# Nanobody designs against a Bacteroidota translation initiation factor

The target is a translation initiation factor from Bacteroidota.

Target sequence: MKKKKRITIYTDEPEYNQENEAQDLSPAEQNLFVCLDKKNRGGKVVTLVQRFVGSDEEIESLCKSLKQFCGVGGSVKDQEIIIQGDQRDKISTFLTKKKYPHKVR

Starting nanobody, numbered sequentially along the chain: EVQLVESGGGQVETGGSLRLSCQASGSIFSNLIFAWFRQRPGKEREFVATIDYSGGFTTYGSSVKGRFTISRDNAKSTVYLQMNSLKPEDTAVYYCYAQGLGLRSWGQGTQVTVSS

A model of the two together, with the target as the first chain:
Amino acid sequence: MKKKKRITIYTDEPEYNQENEAQDLSPAEQNLFVCLDKKNRGGKVVTLVQRFVGSDEEIESLCKSLKQFCGVGGSVKDQEIIIQGDQRDKISTFLTKKKYPHKVR
Amino acid sequence: EVQLVESGGGQVETGGSLRLSCQASGSIFSNLIFAWFRQRPGKEREFVATIDYSGGFTTYGSSVKGRFTISRDNAKSTVYLQMNSLKPEDTAVYYCYAQGLGLRSWGQGTQVTVSS
Repeated sequence: MKKKKRITIYTDEPEYNQENEAQDLSPAEQNLFVCLDKKNRGGKVVTLVQRFVGSDEEIESLCKSLKQFCGVGGSVKDQEIIIQGDQRDKISTFLTKKKYPHKVR
Repeated sequence: EVQLVESGGGQVETGGSLRLSCQASGSIFSNLIFAWFRQRPGKEREFVATIDYSGGFTTYGSSVKGRFTISRDNAKSTVYLQMNSLKPEDTAVYYCYAQGLGLRSWGQGTQVTVSS
């Protein structure tokens, strides 16, 4: 599906003054990856949401929504969402409801 | 595993341009998203730019939007950061970063110094 707004149709080079095509990615344009991470956590696990492409505000907003839906703590670090515990099922349910394409491992 | 090696850093005057490269190893390049981060003197590491696995979508930090462009060449397993209209505030160590498939990896960093 082409979603390009033709906002710079006569310039051969945008000075990158488009705001990422004048809009953020819609959920449907993401391709997220949800998986467990147990490394270096003393036997505890977290659930990672990887491959998000968006502004700091957008990823923090998604993280906040996931924490609220799952009822647990979490944070954003290095463009990666980290949710405490194995929340893969709840995260997948939320992402499906909000129309984020994703894979779960 | 994926290993990342940055190059292209150096010293440039205000208003100048530099192009950073990040060479990635491993067969999973096209399954990963890539980002550039930077650490300015005395500051925490901060987000600069991200590009999705296809190269079709990019996002930029507000301080670099309109001046920096991230791109990728899957055939060469390389990610680029074109930096134009450089300012002294862009002086930093720039890090290439990759994530996906349960992995994350950082490059060792390349220094960019922008003089007045």

Every structure and binding effect here, however plausible, is computed rather than measured.

1. The binder's Thr59, in CDR2, lies against target Gly54 and Ser55 and hydrogen-bonds to the Gly54 backbone. Would you expect swapping threonine 59 to leucine to destabilise the complex? Yes, it is predicted to be much less stable, with no reliable pose. Leucine may give up the hydroxyl's bond without fitting this target loop well enough to compensate.

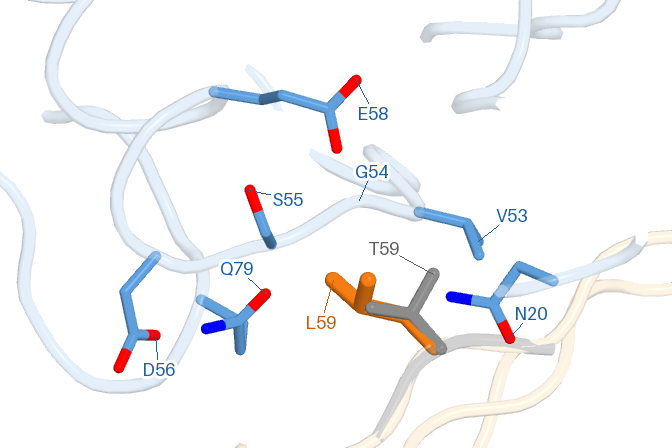
Threonine 59 to leucine, overlaid on the earlier pose near target Gly54 and Ser55, with the old side chain gray, the new one orange and target residues blue. Only one of the repeated predictions is pictured each time, with dashes for its possible hydrogen bonds; the text follows the consensus of the predictions, so the two can differ.

2. The binder's Asp52 grazes target Val53, while its Gln99, in CDR3, rests on target Gln50 and hydrogen-bonds to the backbones of Arg51, Asp78 and Gln79. Would aspartate 52 to tyrosine plus glutamine 99 to serine tighten or loosen the grip? Loosen it greatly, the prediction says, and no convincing pose remains. Serine is probably too short to bridge those backbones, though the tyrosine may share the blame.

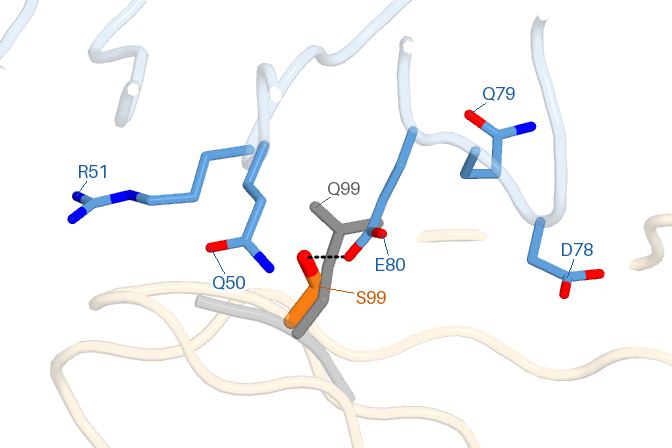
Glutamine 99 to serine, with target Gln50, Arg51, Asp78 and Gln79.

3. With Gln99 still linking those target backbones in the working design, is a variant with only glutamine 99 to alanine predicted to bind worse? Yes, far worse, again without a dependable pose. Losing this side chain is enough on its own, which suggests that its long reach and amide group anchor CDR3.

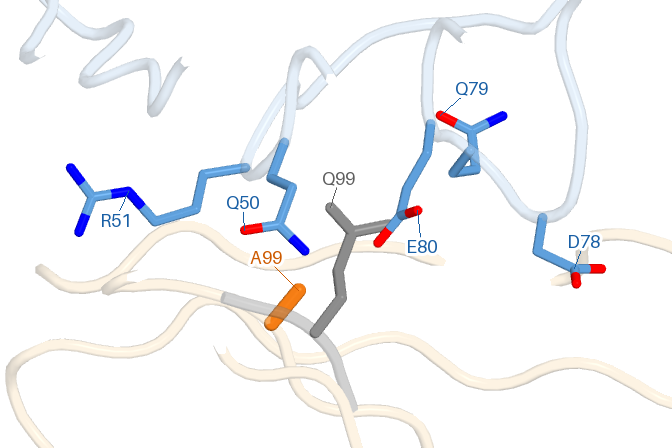
Glutamine 99 to alanine, with target Gln50, Arg51, Asp78 and Gln79.

4. The binder's Asn31, in CDR1, hydrogen-bonds through its backbone to target Arg51. Asparagine 31 to phenylalanine: keep or toss? Toss; predicted binding worsens sharply, and the binder finds no clear placement. A backbone contact does not explain this, but an exposed greasy ring may suit the loop poorly.

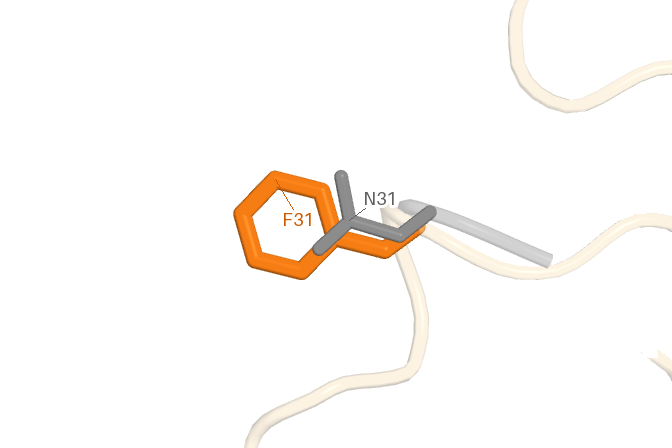
Asparagine 31 to phenylalanine, overlaid on the earlier pose, with no target residue near enough to draw.

5. The binder's Ala35 has no lasting target contact, and its Thr59 sits on target Gly54 and Ser55. True or false: alanine 35 to leucine with threonine 59 to phenylalanine weakens predicted binding. False, it strengthens it, and this becomes the working design. Leu35 reaches target Gln79, which the binder's Phe47 leaves. Phe59 loses the threonine's hydrogen bond but covers target Gln23 as well as Gly54 and Ser55, and the binder's Tyr60 and Lys65 also meet Gln23. The broader contact probably helps, though neither swap can be credited alone.

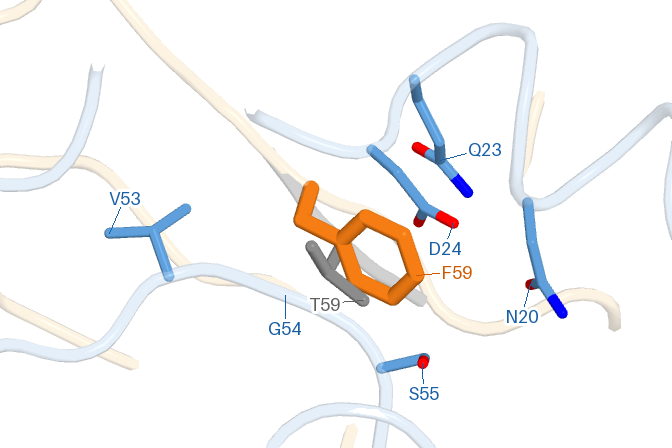
Threonine 59 to phenylalanine, with target Gln23, Gly54 and Ser55.

6. The binder's Asn31 bonds to target Arg51, and its Tyr97 leans on target Asp78 and hydrogen-bonds to that residue's backbone. With asparagine 31 to arginine and tyrosine 97 to serine, does the binder become less sticky? No, it is predicted to be about equally sticky, so the working design stays. Arg31 keeps the backbone bond, while Ser97 loses touch with the target. The binder's Tyr60 and Lys65 leave Gln23, but its Arg45 forms a salt bridge with Asp78 and its Phe37 and Phe47 meet Gln79, perhaps balancing the losses.

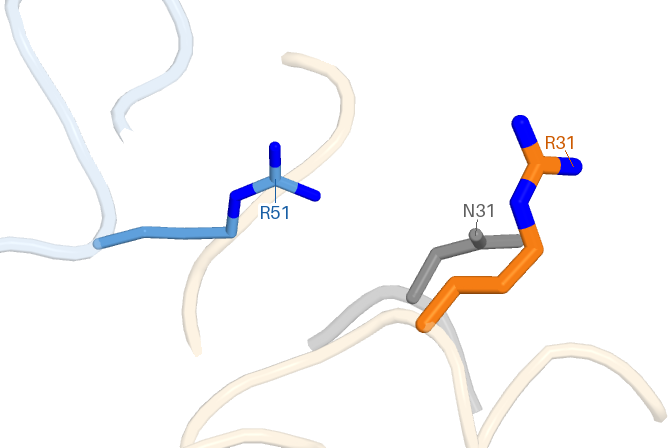
Asparagine 31 to arginine, with target Arg51.

7. The binder's Phe59 covers target Gln23, Gly54 and Ser55, and its Gly100 makes a backbone hydrogen bond to target Gln50. Would you expect phenylalanine 59 to glutamine with glycine 100 to tryptophan to destabilise the complex? Yes, the modelled complex is strongly destabilised. Gln59 keeps Gly54 and Ser55, but it and the binder's Tyr60 and Lys65 lose Gln23. Trp100 only brushes Gln50 and Arg51, without the backbone bond. Either the missing ring at 59 or the added bulk in CDR3 could be responsible.

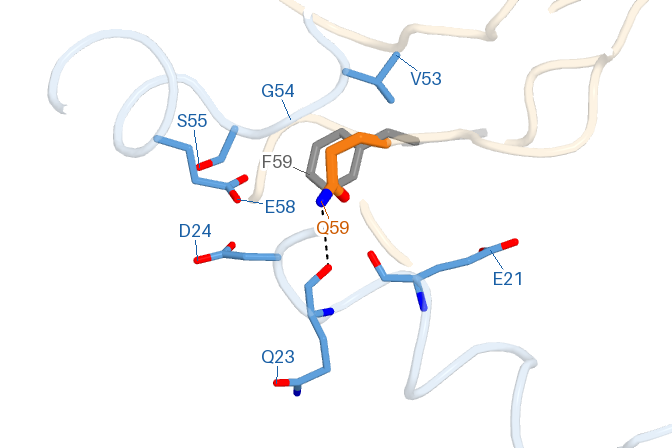
Phenylalanine 59 to glutamine, with target Gln23, Gly54 and Ser55.

8. The binder's Leu35 touches target Gln79, and the backbone of its Gly102 bonds to target Gln50. Would leucine 35 to methionine plus glycine 102 to threonine tighten or loosen the grip? Loosen it, by a wide predicted margin. Met35 still meets Gln79, and Thr102 keeps the bond and adds contact with target Cys35, yet the binder shifts position. A side chain at 102 may disturb how CDR3 sits, although the methionine cannot be cleared.

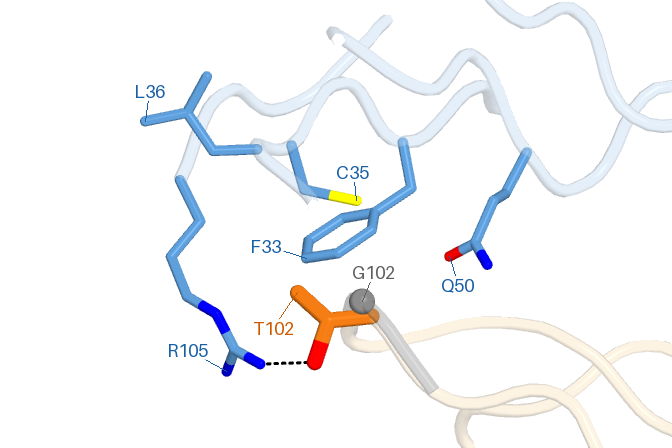
Glycine 102 to threonine, with target Phe33, Cys35 and Gln50.

9. Gly102 of the working design still holds target Gln50 through its backbone. Is a variant with just glycine 102 to proline predicted to bind worse? Yes, much worse. Pro102 touches target Phe33, but the Gln50 bond disappears, the pose moves, and the binder's Tyr60 and Lys65 let go of Gln23. Proline is rigid and has no backbone NH, so the loop probably depends on glycine's small size and flexibility to lie against this strand.

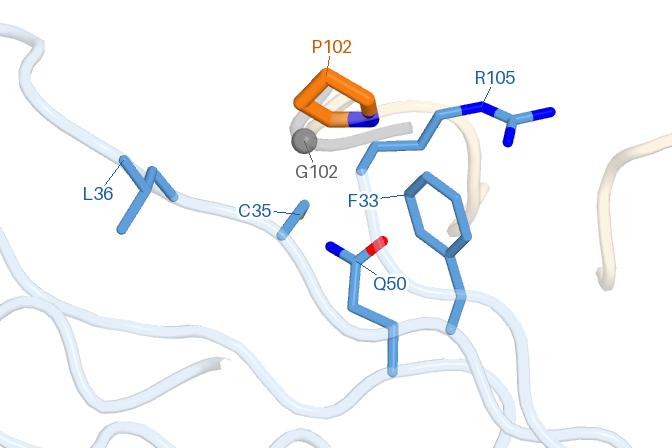
Glycine 102 to proline, with target Phe33, Cys35 and Gln50.

10. The binder's Phe57, in CDR2, rests against target Leu25 and Glu29. Phenylalanine 57 to lysine: keep or toss? Keep; predicted binding improves, and this is the new working design. Lys57 touches the same residues. Its carbon chain can lie along Leu25, while its positive tip probably suits the acidic Glu29 better than a neutral ring does.

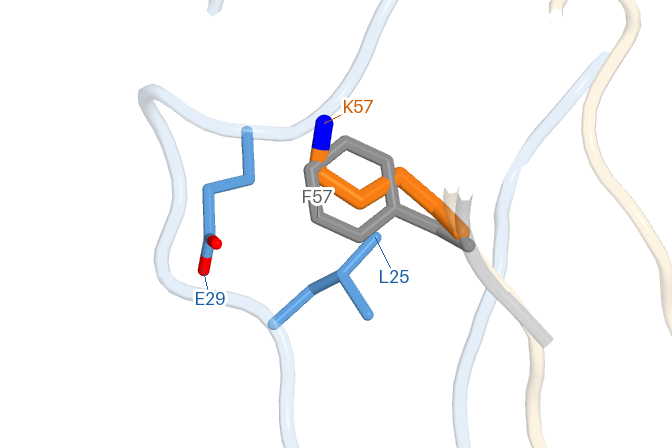
Phenylalanine 57 to lysine, with target Leu25 and Glu29.

11. The binder's Asn31 still meets target Arg51 through its backbone. True or false: asparagine 31 to glutamate makes a weaker binder. False; predicted binding barely shifts, and the swap is not carried forward. Glu31 keeps the backbone bond and gains no salt bridge. Since arginine is also tolerated and phenylalanine is not, polarity seems to matter more than charge here.

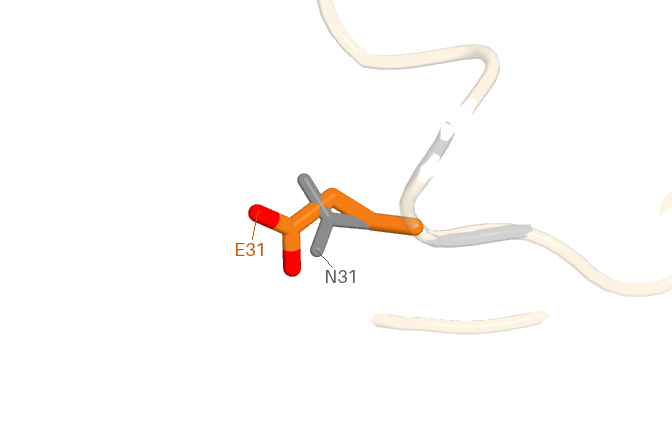
Asparagine 31 to glutamate, with the old binder overlaid on the new pose and no target residue near enough to draw.

12. The binder's Tyr53 lies against the target's Asn31, and its Tyr97 against target Asp78. With tyrosine 53 to aspartate and tyrosine 97 to leucine, does the binder become less sticky? No, it is predicted to be stickier, and both swaps enter the working design. Asp53 hydrogen-bonds to the target's Asn31, while Leu97 only skims Asp78. The binder's Phe37 gains contact with Gln79, and its Gln99 loses the bond to Asp78. A compact polar partner may suit the target's asparagine, but the swaps' separate effects are unknown.

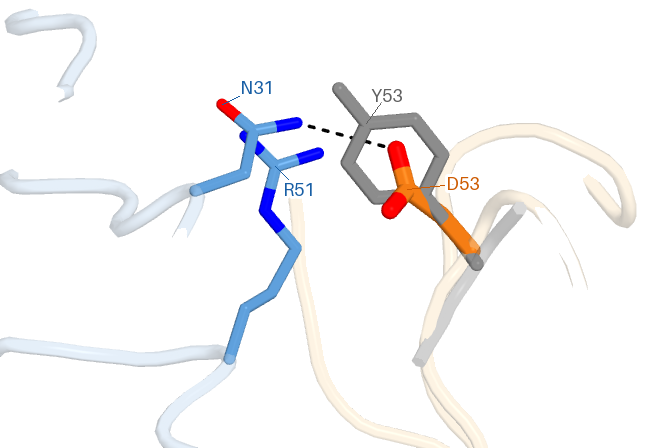
Tyrosine 53 to aspartate, with target Asn31 and Arg51.

13. The binder's Leu97 skims target Asp78, and its Gly102 bonds to target Gln50. Would you expect leucine 97 to isoleucine with glycine 102 to leucine to destabilise the complex? Yes, predicted stability falls steeply. Ile97 has no lasting contact, and Leu102 meets target Phe33 but loses the Gln50 bond. The binder shifts, breaking its hydrogen bonds from Asn31 to Arg51 and from Asp53 to the target's Asn31. Position 102 is the likelier cause, since threonine and proline there also come with a displaced pose.

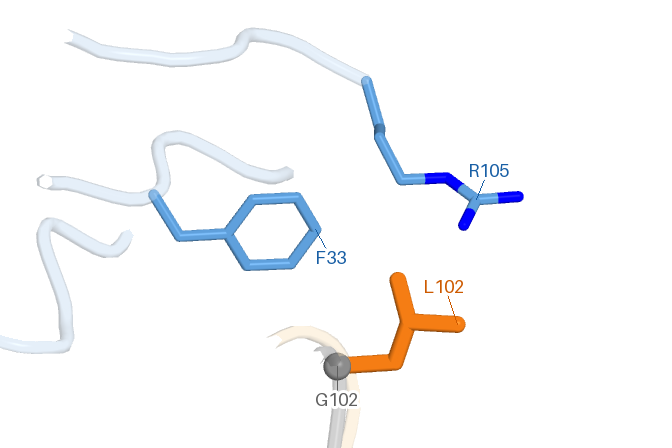
Glycine 102 to leucine, with the old binder overlaid on the new pose beside target Phe33 and Arg105.

14. The binder's Ile33 touches target Arg51, and its Asp53 hydrogen-bonds to the target's Asn31. Would isoleucine 33 to tryptophan plus aspartate 53 to phenylalanine tighten or loosen the grip? The prediction is that they loosen it. Trp33 spreads over target Asn31 and Arg51 and bonds to the Arg51 backbone, but Phe53 makes no lasting contact and the binder's Gln99 loses its bond to Gln79. The lost polar contacts may outweigh what the larger ring adds.

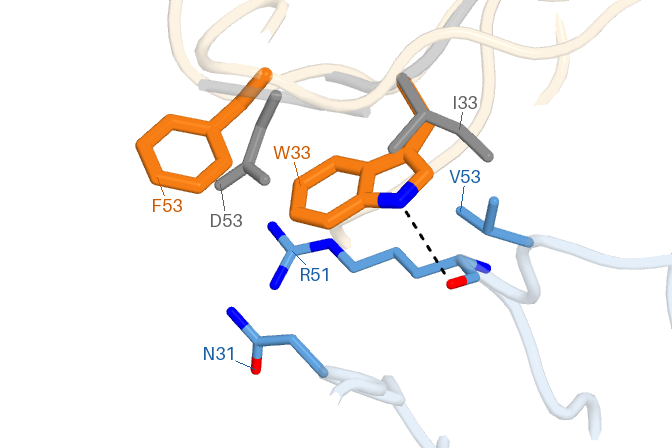
Isoleucine 33 to tryptophan and aspartate 53 to phenylalanine, with the old binder overlaid on the new pose beside target Asn31, Arg51 and Val53.

15. The binder's Leu35 touches target Gln79, and its Phe59 spans target Gln23, Gly54 and Ser55. Is a variant with leucine 35 to alanine and phenylalanine 59 to threonine predicted to bind worse? Yes, far worse. Ala35 no longer reaches Gln79. Thr59 bonds to the Gln23 backbone and touches Val53 and Gly54, while the binder's Asp53 and Leu101 lose their bonds to target Asn31 and Gln50. Undoing design 5 suggests that the larger pair still matters, without showing which member matters more.

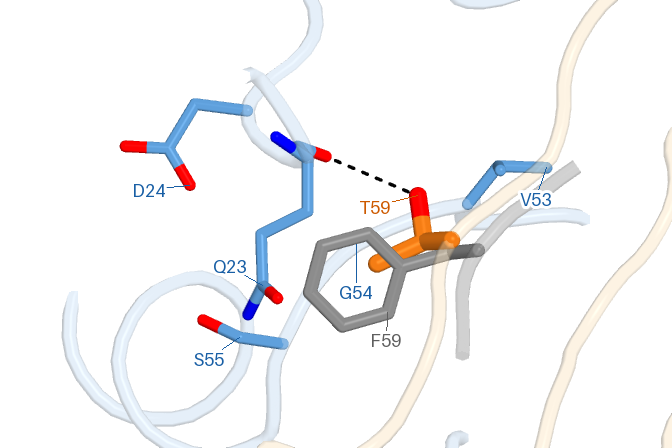
Phenylalanine 59 to threonine, with target Gln23, Val53 and Gly54.

16. In the working design, Leu35 sits against target Gln79. Leucine 35 to isoleucine: keep or toss? Either, as predicted binding is essentially unaffected; leucine stays. Ile35 makes the same contact, so a nonpolar side chain of this size seems sufficient whichever way it branches.

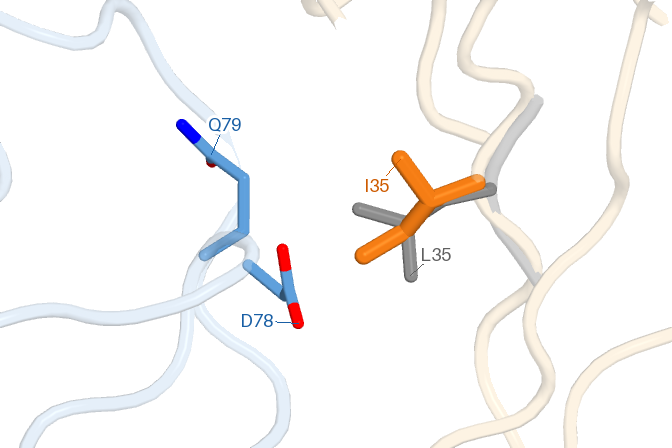
Leucine 35 to isoleucine, with target Asp78 and Gln79.

17. The binder's Gly100 lightly touches target Gln50 and Arg51, and its Arg104 forms a salt bridge with target Glu80. True or false: glycine 100 to glutamate with arginine 104 to glutamine makes a weaker binder. True, it is predicted to be much weaker, with no trustworthy pose. Together the swaps make CDR3 more negative near the target's acidic Asp78 and Glu80. Crowding at 100 could also contribute.

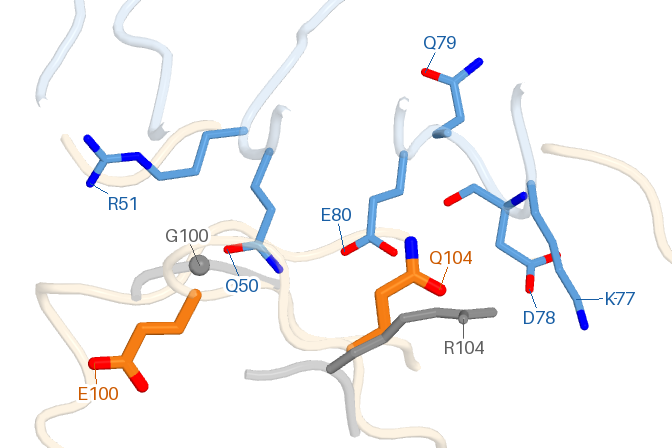
Glycine 100 to glutamate and arginine 104 to glutamine, overlaid on the earlier pose near target Gln50, Arg51, Asp78 and Glu80.

18. The binder's Arg104 pairs with target Glu80. With arginine 104 to lysine alone, does the binder become less sticky? No, it is predicted to be about as sticky, and arginine is retained. Lys104 forms salt bridges with both Asp78 and Glu80, while the binder's Gln99 regains its Asp78 bond and stops resting on Gln50. Either positive side chain appears to serve.

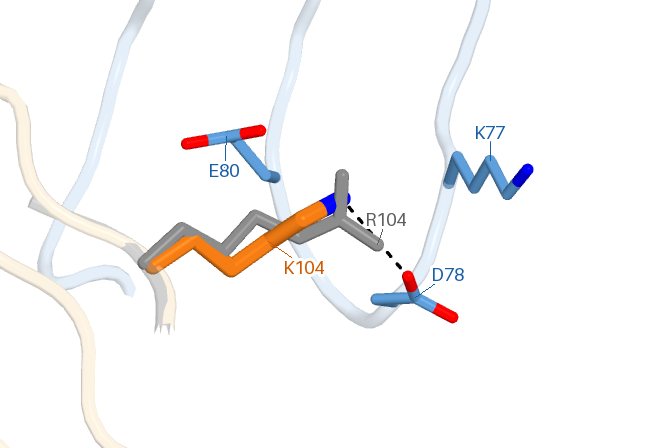
Arginine 104 to lysine, with target Lys77, Asp78 and Glu80.

The best overall is design 12, predicted to bind far better than the starting nanobody. It carries Leu35, Asp53, Lys57, Phe59 and Leu97, and in its confidently modelled interface Lys57 forms a salt bridge with target Glu29.

Final sequence: EVQLVESGGGQVETGGSLRLSCQASGSIFSNLIFLWFRQRPGKEREFVATIDDSGGKTFYGSSVKGRFTISRDNAKSTVYLQMNSLKPEDTAVYYCLAQGLGLRSWGQGTQVTVSS

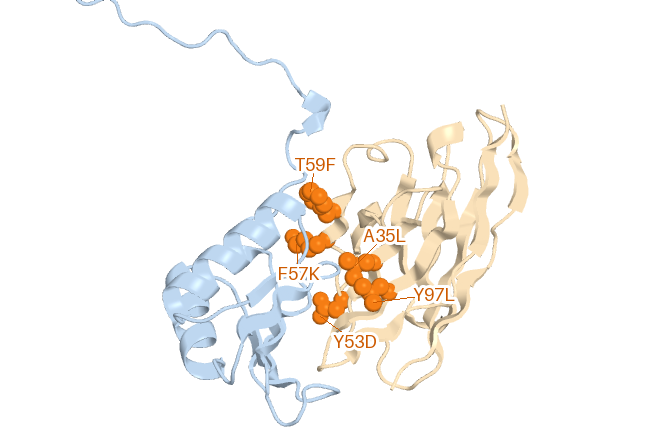
The whole final complex, with the target pale blue, the binder pale orange and the side chains that differ from the start as orange spheres.

The predictions favor a binder whose CDR3 fits closely against the target's Gln50 strand. That means glutamine at 99 to reach the target backbone at Arg51 and Gln79, and glycine at 102, where it joins Leu101 and Leu103 in making backbone bonds to Gln50. Glycine also looks safest at 100, and arginine or lysine at 104 suits target Glu80.

Around that core, they favor leucine or isoleucine at 35 against target Gln79, together with phenylalanine at 59 over target Gln23, Gly54 and Ser55. Lysine at 57 suits target Leu25 and Glu29. Aspartate at 53, facing the target's Asn31, is favored in combination with leucine at 97, and the binder's position 31 accepts polar residues of either charge.

They argue against shortening Gln99, replacing either of those CDR3 glycines, or putting phenylalanine at 31 or leucine at 59. Making CDR3 more negative, or placing large rings at 33 and 53 together, also looks unfavorable. An added contact appears to be worth little if it displaces the binder or costs the hydrogen bonds that position it.